Side-chain replacements in a nanobody against a KTSC domain protein

The starting design was a nanobody modelled against a KTSC domain-containing protein from Nitrosomonadales. Nothing here was measured; every structure and outcome is a prediction.

Target sequence: MKVKHEVISKHLLNMIPGCKVRLKRDFNESAMIFYVEISGIIKEFKISDQYLQDYTTTELFDFIKQKEVIQNSYNHRKIKISTREGYPSVSYM

Starting nanobody: QLQLVESGGGLVQAGGSMRLSCAASRNVIIIIMGWHRQAPGKQRELVAKILGTTGHYADSVKGRFTISRDNTKNTVYLQMNSLKVEDTAVYYCAALLASSDDLYWGQGTQVTVSS

This is the structural model for those sequences.
């Protein structure tokens, strides 16, 4: 799990040049929050532990691309990636 | 409107084999296709799903079932070998589209495994 978090952080840094990434464990929801700061704006990418148990980091970023998560997050502060009936799910707040 | 059409179910003896198919009614970008099953009085459970060429399986079917996909036909298959009576259920196809937040479901096909 920790190695996946490092890979995810590196991928975010590559995908969003100039961003800063900070991690925090969400114990209540069994998830990791990736705080991504871009030009003074902080977005929260929360990824459930169950998702990372079920899917590789490659599959995660393919899903992010296929669902246009970055584009769809423009007007949202929080993005949650989780599983629903064993399938990937994304929501925005 | 997308429809998923299952075929291939029926009656089979324990230890036997059966192949299920599920075809999408139109050409759309499908991220994941999968199979779920529901036995009488039980909750519907994931059996297998396929992302690209990679299959993911429930523990109860690993080594016995194989999921595969023909992207040129938007069709997913479930090869079921070494069938057990406890595999008896209605099997549902499911698909997650790139364009939708919700799963699409087929109508289901009955699989009955007799001892």
């Amino acid at each position: 799990m920790k190695v996946k978090h490092e890979v995810i952080s590196k991928h975010l840094l590559n995908m969003i040049p100039g961003c800063k990434v900070r991690l925090k464990r969400d114990f209540n929801e069994s998830a990791m929050i990736f705080y991504v700061e871009i030009s003074g704006i902080i977005k929260e990418f929360k990824i459930s532990d169950q998702y990372l148990q079920d899917y590789t980091t490659t599959e995660l970023f393919d899903f992010i691309k296929q669902k246009e998560v970055i584009q769809n997050s423009y007007n949202h502060r929080k993005i949650k990636i989780s599983t629903r009936e064993g399938y990937p799910s994304v929501s925005y707040m | 409107q997308l429809q998923l059409v299952e075929s291939g179910g029926g009656l089979v003896q324990a230890g036997g084999s059966m192949r299920l198919s599920c075809a999408a009614s139109r050409n759309v970008i499908i991220i994941i296709m999968g199979w779920h099953r529901q036995a009488p009085g039980k909750q519907r459970e994931l059996v297998a799903k396929i992302l690209g060429t990679t299959g993911h399986y429930a523990d109860s079917v690993k080594g016995r079932f194989t999921i595969s996909r023909d992207n040129t036909k938007n069709t997913v298959y479930l090869q079921m070998n070494s069938l057990k009576v406890e595999d008896t259920a209605v099997y549902y196809c499911a698909a997650l589209l790139a364009s939708s937040d919700d799963l699409y479901w087929g109508q289901g096909t009955q699989v009955t495994v007799s001892s």

Numbering runs sequentially along each chain and follows no antibody scheme. Nanobody Ile32, Gly34, His36, Leu46, Lys49 and Leu103 surrounded target Tyr87. CDR2 lay against target Tyr55 and Glu59, while CDR1 and CDR3 met target Lys67. Salt bridges joined nanobody Arg44 and Asp102 to target Glu85 and Arg84, respectively. Each step altered the running best, initially this nanobody.

1. Thr54Tyr/Asp101Trp/Leu103Ile replaced two residues that grazed target Glu59 and Lys67, respectively, and a leucine resting on target Glu85 and Tyr87. With these replacements, the nanobody was predicted to bind far more loosely, and they were dropped. The variant could not be placed reliably; the two new rings may have crowded the interface.

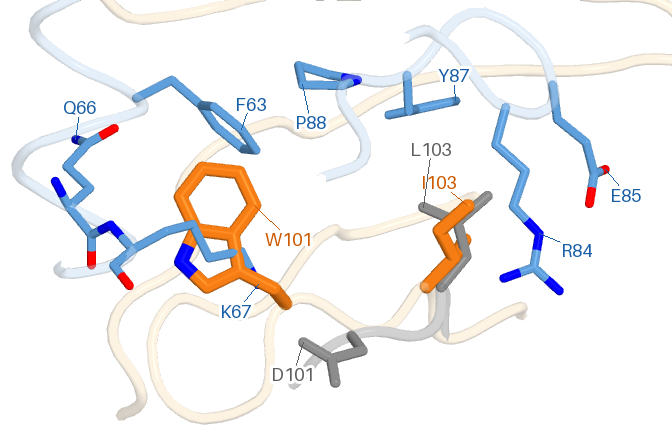
Asp101Trp/Leu103Ile is laid onto the earlier pose, with old side chains gray, new ones orange and target residues, including Lys67, Glu85 and Tyr87, blue. Each close-up shows one of several predicted models, with close polar atoms joined by dashes; the text goes by what most predictions agree on, which may be fewer bonds.

2. Lys49Tyr/Thr54Arg/Asp102Gln changed a lysine hydrogen-bonded to target Tyr55 and the Gly86 backbone, the threonine near target Glu59, and the partner of target Arg84. Against the running best, the variant lost on predicted affinity and was set aside. Arg54 paired with target Glu59, but the links to target Gly86, Arg84 and the Asp54 backbone disappeared, probably outweighing that gain.

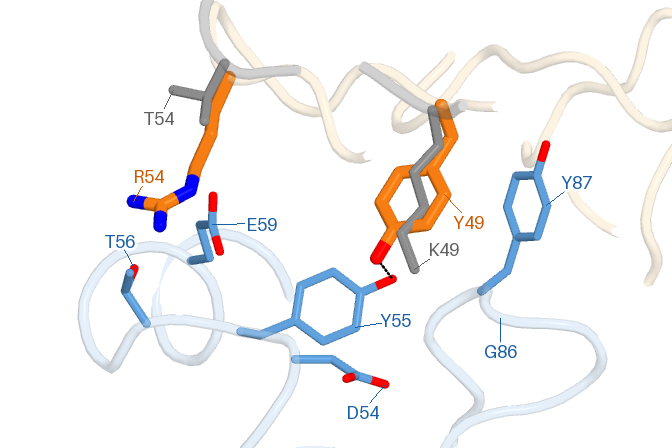
Lys49Tyr/Thr54Arg is shown beside target Tyr55, Glu59, Gly86 and Tyr87.

3. Leu96Trp/Asp102Trp altered CDR3, where the leucine lightly touched target Phe63, Lys67, Tyr87 and Pro88 and the aspartate paired with target Arg84. Computed affinity was far lower, so the running best stood. No dependable pose emerged. Tryptophan cannot form a salt bridge, and the added bulk may also have fitted poorly.

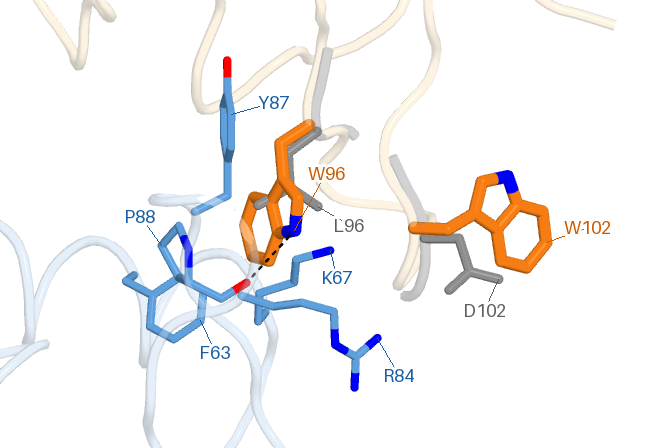
Leu96Trp/Asp102Trp appears with target Phe63, Lys67, Arg84, Tyr87 and Pro88.

4. Gly34Trp/Ser100Trp replaced two small residues whose backbones hydrogen-bonded to target Tyr87 and Lys67, respectively. The resulting nanobody was expected to bind far more loosely and was discarded. Its placement was uncertain, but a large side chain at position 34 could plausibly take the space needed by target Tyr87.

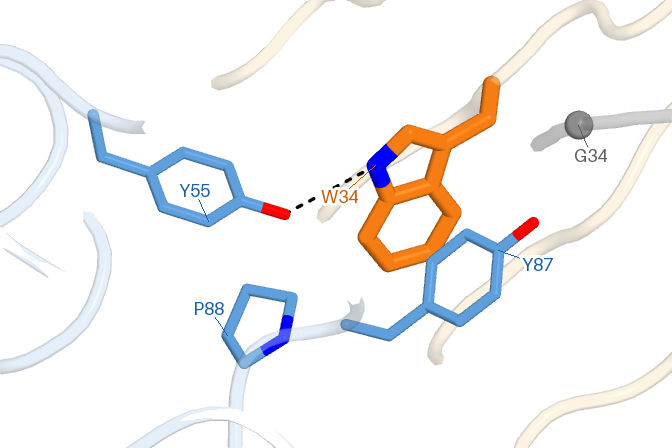
Gly34Trp is shown with target Tyr55, Tyr87 and Pro88.

5. Leu51Tyr changed a CDR2 residue lying against target Tyr55 and Glu59. The variant won on predicted affinity and became the running best. Tyr51 kept both contacts, packed against target Asp62, and hydrogen-bonded to that aspartate and the backbones of target Glu59 and Phe63. Tyrosine probably suited this helix because its ring preserved the packing while its hydroxyl reached polar groups that leucine could not engage.

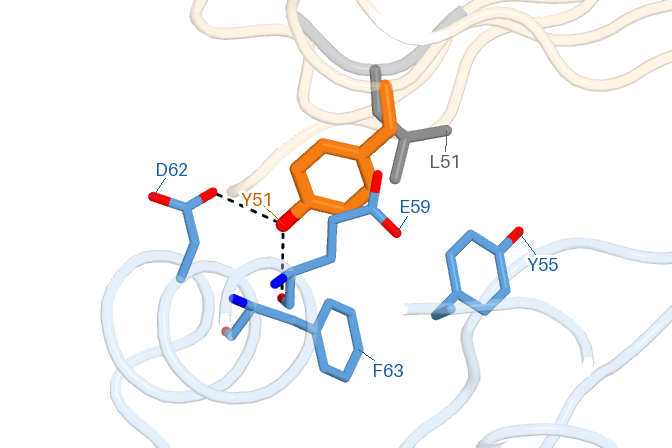
Leu51Tyr is shown beside target Tyr55, Glu59, Asp62 and Phe63.

6. Ile31Gln/Lys49Phe/His56Lys replaced an isoleucine against target Phe63, Gln66 and Lys67, the lysine bonded to target Tyr55 and Gly86, and a histidine now grazing target Asp54 and Glu59. Modelled affinity was lower, and the running best was retained. Lys56 formed a salt bridge with target Glu59, but Gln31 touched only target Lys67, Phe49 lacked the lysine's hydrogen bonds, and nanobody Gly34 lost its bond to target Tyr87. These losses likely dominated.

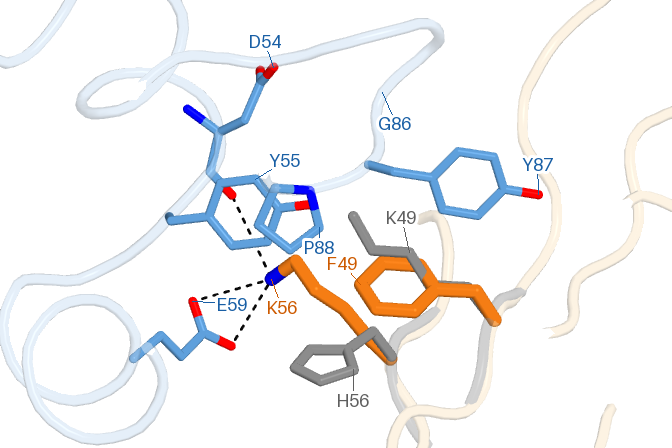
Lys49Phe/His56Lys appears near target Asp54, Tyr55, Glu59 and Tyr87, with the old binder laid onto the new pose.

7. Ile32Val/Thr54Asn shortened a side chain touching target Tyr55, Tyr87 and Pro88 and exchanged the threonine near target Glu59. Once the pair was adopted, the nanobody was predicted to bind more tightly, making it the running best. Val32 still met target Tyr87 and Pro88, Asn54 hydrogen-bonded to target Glu59, and nanobody Lys49 gained a salt bridge to target Asp54. The new polar contacts may explain the gain, although neither replacement was tested alone.

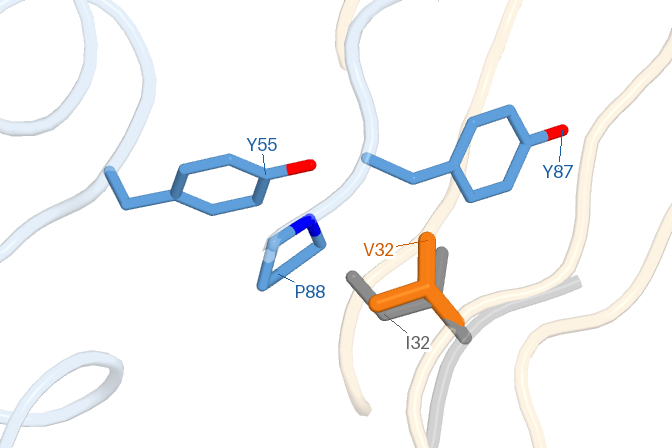
Ile32Val is shown with target Tyr55, Tyr87 and Pro88.

8. Ile31Trp/Val32Met/Ala98Ser changed the isoleucine on target Phe63, Gln66 and Lys67, the valine on target Tyr87 and Pro88, and an alanine whose backbone bonded to target Lys67. Against the running best, the variant lost heavily on predicted affinity and was dropped. Ser98 kept the backbone bond, but nanobody Tyr51 lost its packing with target Tyr55 and both bonds to the target backbone. The larger CDR1 residues may have displaced it.

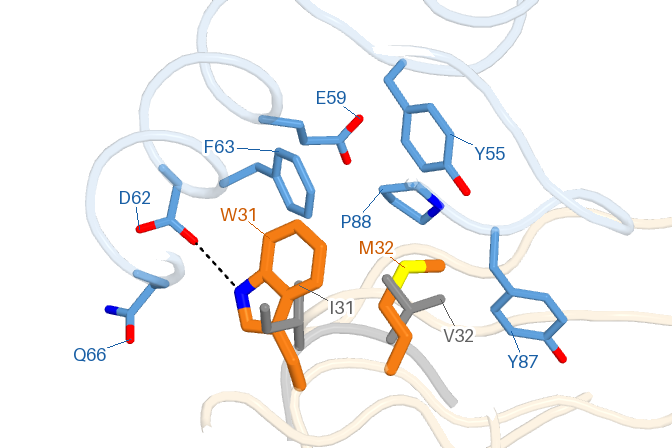
Ile31Trp/Val32Met appears beside target Tyr55, Phe63, Gln66, Tyr87 and Pro88.

9. Val32Met/Gly34Tyr/Leu96Lys replaced three residues that together held target Tyr87 and Pro88. Computed affinity was far lower, and none was kept. The complex had no trustworthy pose; crowding near target Tyr87 and a charge at a nonpolar contact were both possible causes.

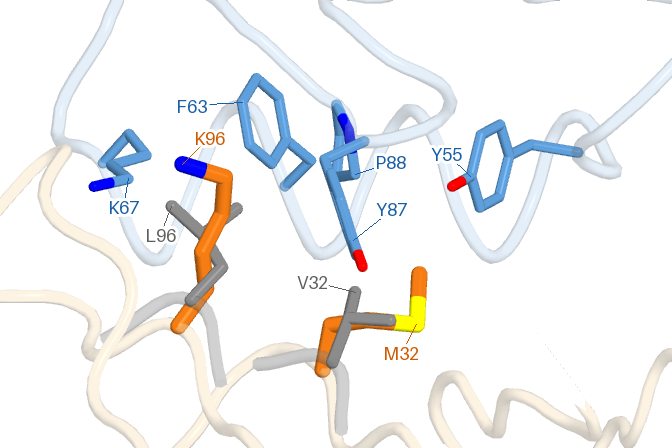
Val32Met/Leu96Lys is shown with target Tyr55, Phe63, Lys67, Tyr87 and Pro88.

10. Val32Trp/Asn54Lys/Leu103Ile altered the valine on target Tyr87 and Pro88, the asparagine bonded to target Glu59, and the leucine on target Glu85 and Tyr87. With all three in place, modelled binding was far looser, so the running best stood. Ile103 kept the leucine's contacts and Trp32 reached further, but Lys54 made no bond to target Glu59, and nanobody Lys49 lost its salt bridge. Extra packing apparently failed to repay these polar losses.

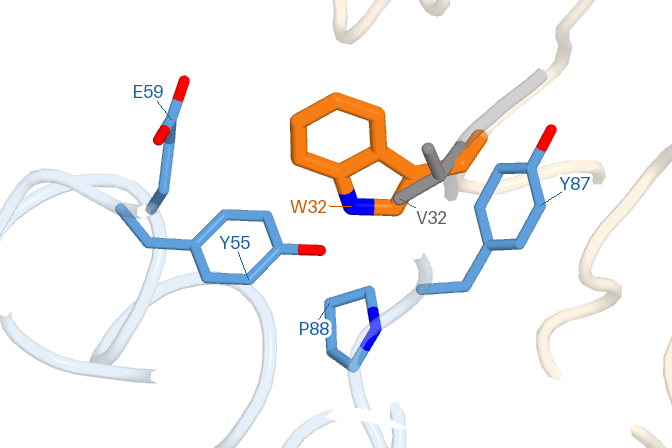
Val32Trp is shown beside target Tyr55, Glu59, Tyr87 and Pro88.

11. Ile31Phe put a ring where isoleucine met target Phe63, Gln66 and Lys67. The variant lost by a wide margin on predicted affinity and was discarded. Phe31 touched the same residues, and only the packing of nanobody Tyr51 against target Asp62 disappeared. The contacts did not explain so large a drop.

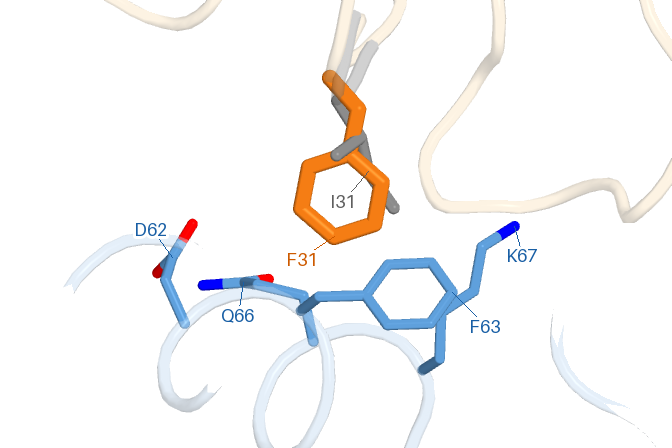
Ile31Phe appears with target Asp62, Phe63, Gln66 and Lys67.

12. Val32Phe/Gly34Val/Lys49Thr changed two neighbours of target Tyr87 and the lysine linking target Asp54, Tyr55 and Gly86. Expected affinity was far below that of the running best, which was retained. No reliable pose was found, as with both earlier variants that replaced Gly34. This suggested little room at that position, although other replacements always accompanied it.

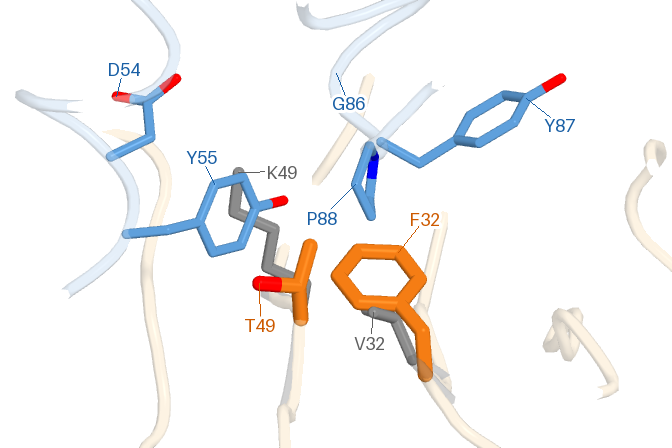
Val32Phe/Lys49Thr is shown with target Asp54, Tyr55, Gly86, Tyr87 and Pro88.

13. Leu96Gly removed a side chain resting on target Pro88. Without it, the nanobody was predicted to bind far more loosely, so leucine stayed. Gly96 made no lasting contact, nanobody Ala98 lost its bond to target Lys67, and nanobody Leu103 left target Glu85. Despite some new packing elsewhere, the result suggested that leucine both filled space and supported CDR3.

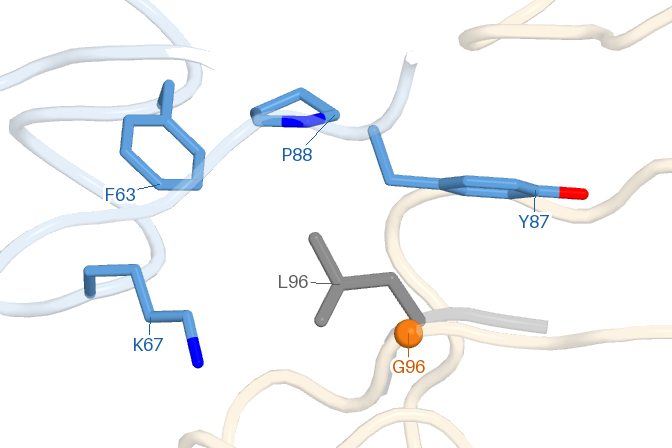
Leu96Gly is shown beside target Phe63, Lys67, Tyr87 and Pro88.

14. Ala98Pro replaced the alanine whose backbone bonded to target Lys67. Against the running best, the variant roughly tied on predicted affinity and was not carried forward. Pro98 kept that bond, presumably through its carbonyl oxygen, while nanobody Leu97 lost a similar one at little apparent cost.

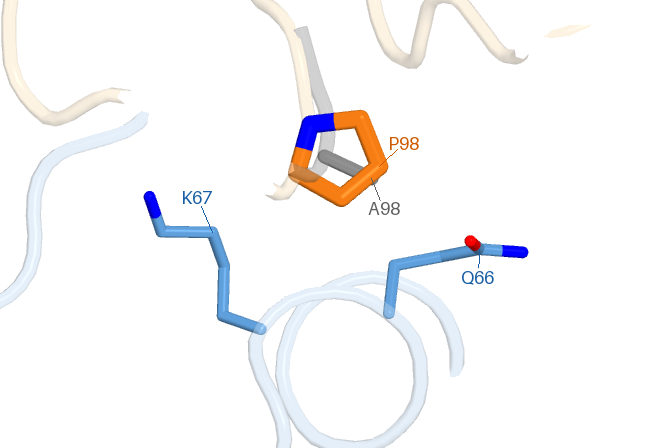
Ala98Pro appears with target Gln66 and Lys67.

15. Ile29Pro/His56Arg/Asp102Glu changed an isoleucine grazing target Gln66, a histidine bonded to the target Asp54 backbone, and an aspartate by then lacking a steady partner. Computed affinity was higher, and the variant became the running best. Arg56 kept the backbone bond, lay along target Asp54 and Tyr55, and paired with target Glu59. Glu102 paired with target Arg84, while Pro29 remained peripheral. The added salt bridges probably contributed.

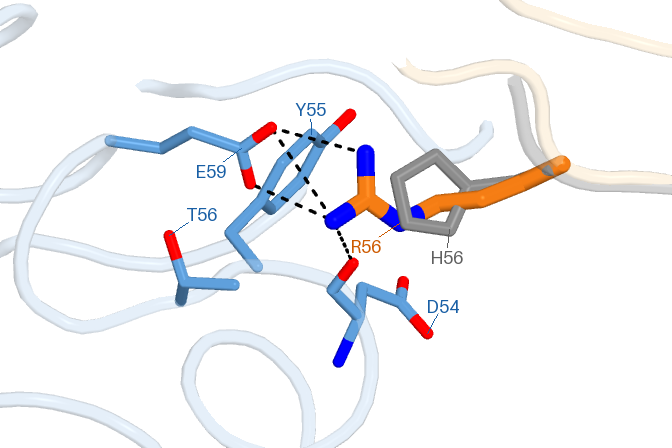
His56Arg is shown with target Asp54, Tyr55, Thr56 and Glu59.

16. Glu102Asp shortened the acid paired with target Arg84. With aspartate restored, the nanobody was predicted to bind about as before, and the running best kept glutamate. Asp102 made the same salt bridge. The preceding gain therefore probably owed more to Arg56 than to the longer acid, although Arg56 was never separated from Pro29.

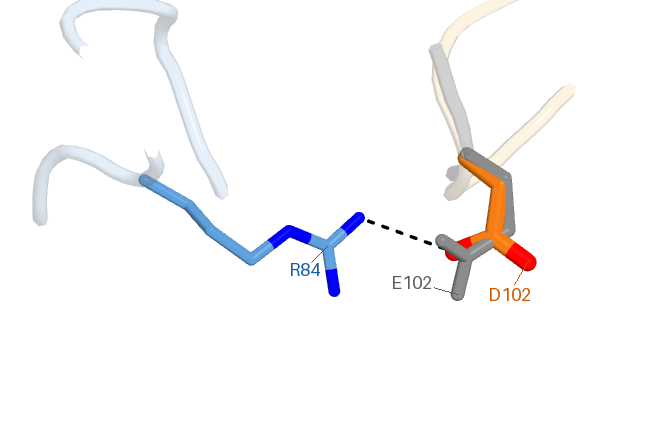
Glu102Asp is shown beside target Arg84.

The best design overall came from step 15 and carried Ile29Pro/Ile32Val/Leu51Tyr/Thr54Asn/His56Arg/Asp102Glu. Its interface was modelled with confidence, and its predicted binding was far better than that of the starting design.

Final nanobody: QLQLVESGGGLVQAGGSMRLSCAASRNVPIIVMGWHRQAPGKQRELVAKIYGTNGRYADSVKGRFTISRDNTKNTVYLQMNSLKVEDTAVYYCAALLASSDELYWGQGTQVTVSS

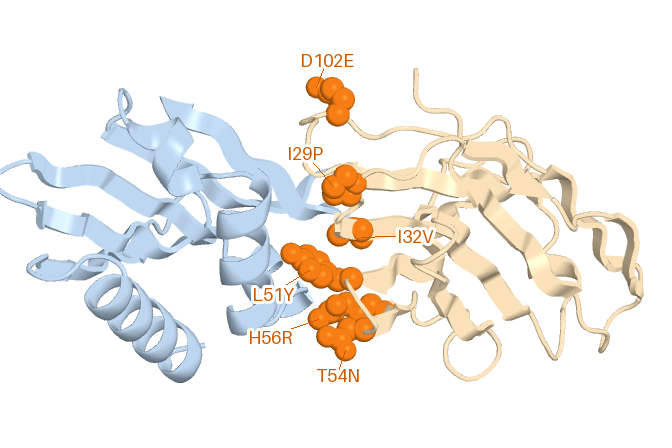
The final complex shows the target in pale blue, the nanobody in pale orange, and side chains differing from the start as orange spheres.

The predictions favored a CDR2 rich in hydrogen-bond donors facing target Asp54, Glu59 and Asp62. Nanobody Tyr51 had the clearest support, having been tested alone. Beside it, the favored combination had lysine at 49, asparagine at 54 and arginine at 56. Either acid served at nanobody position 102 opposite target Arg84, while nanobody Arg44 and Asp101 paired with target Glu85 and Lys67, respectively.

Around target Phe63, Tyr87 and Pro88, the predictions favored aliphatic packing from nanobody Ile31, Val32, Leu96 and Leu103, with Gly34 and His36 hydrogen-bonding to the target tyrosine. They argued directly against phenylalanine at 31 and glycine at 96. On the weaker evidence of combined replacements, they also favored avoiding bulk at 32, any enlargement of Gly34, loss of Lys49 and a neutral residue at 102.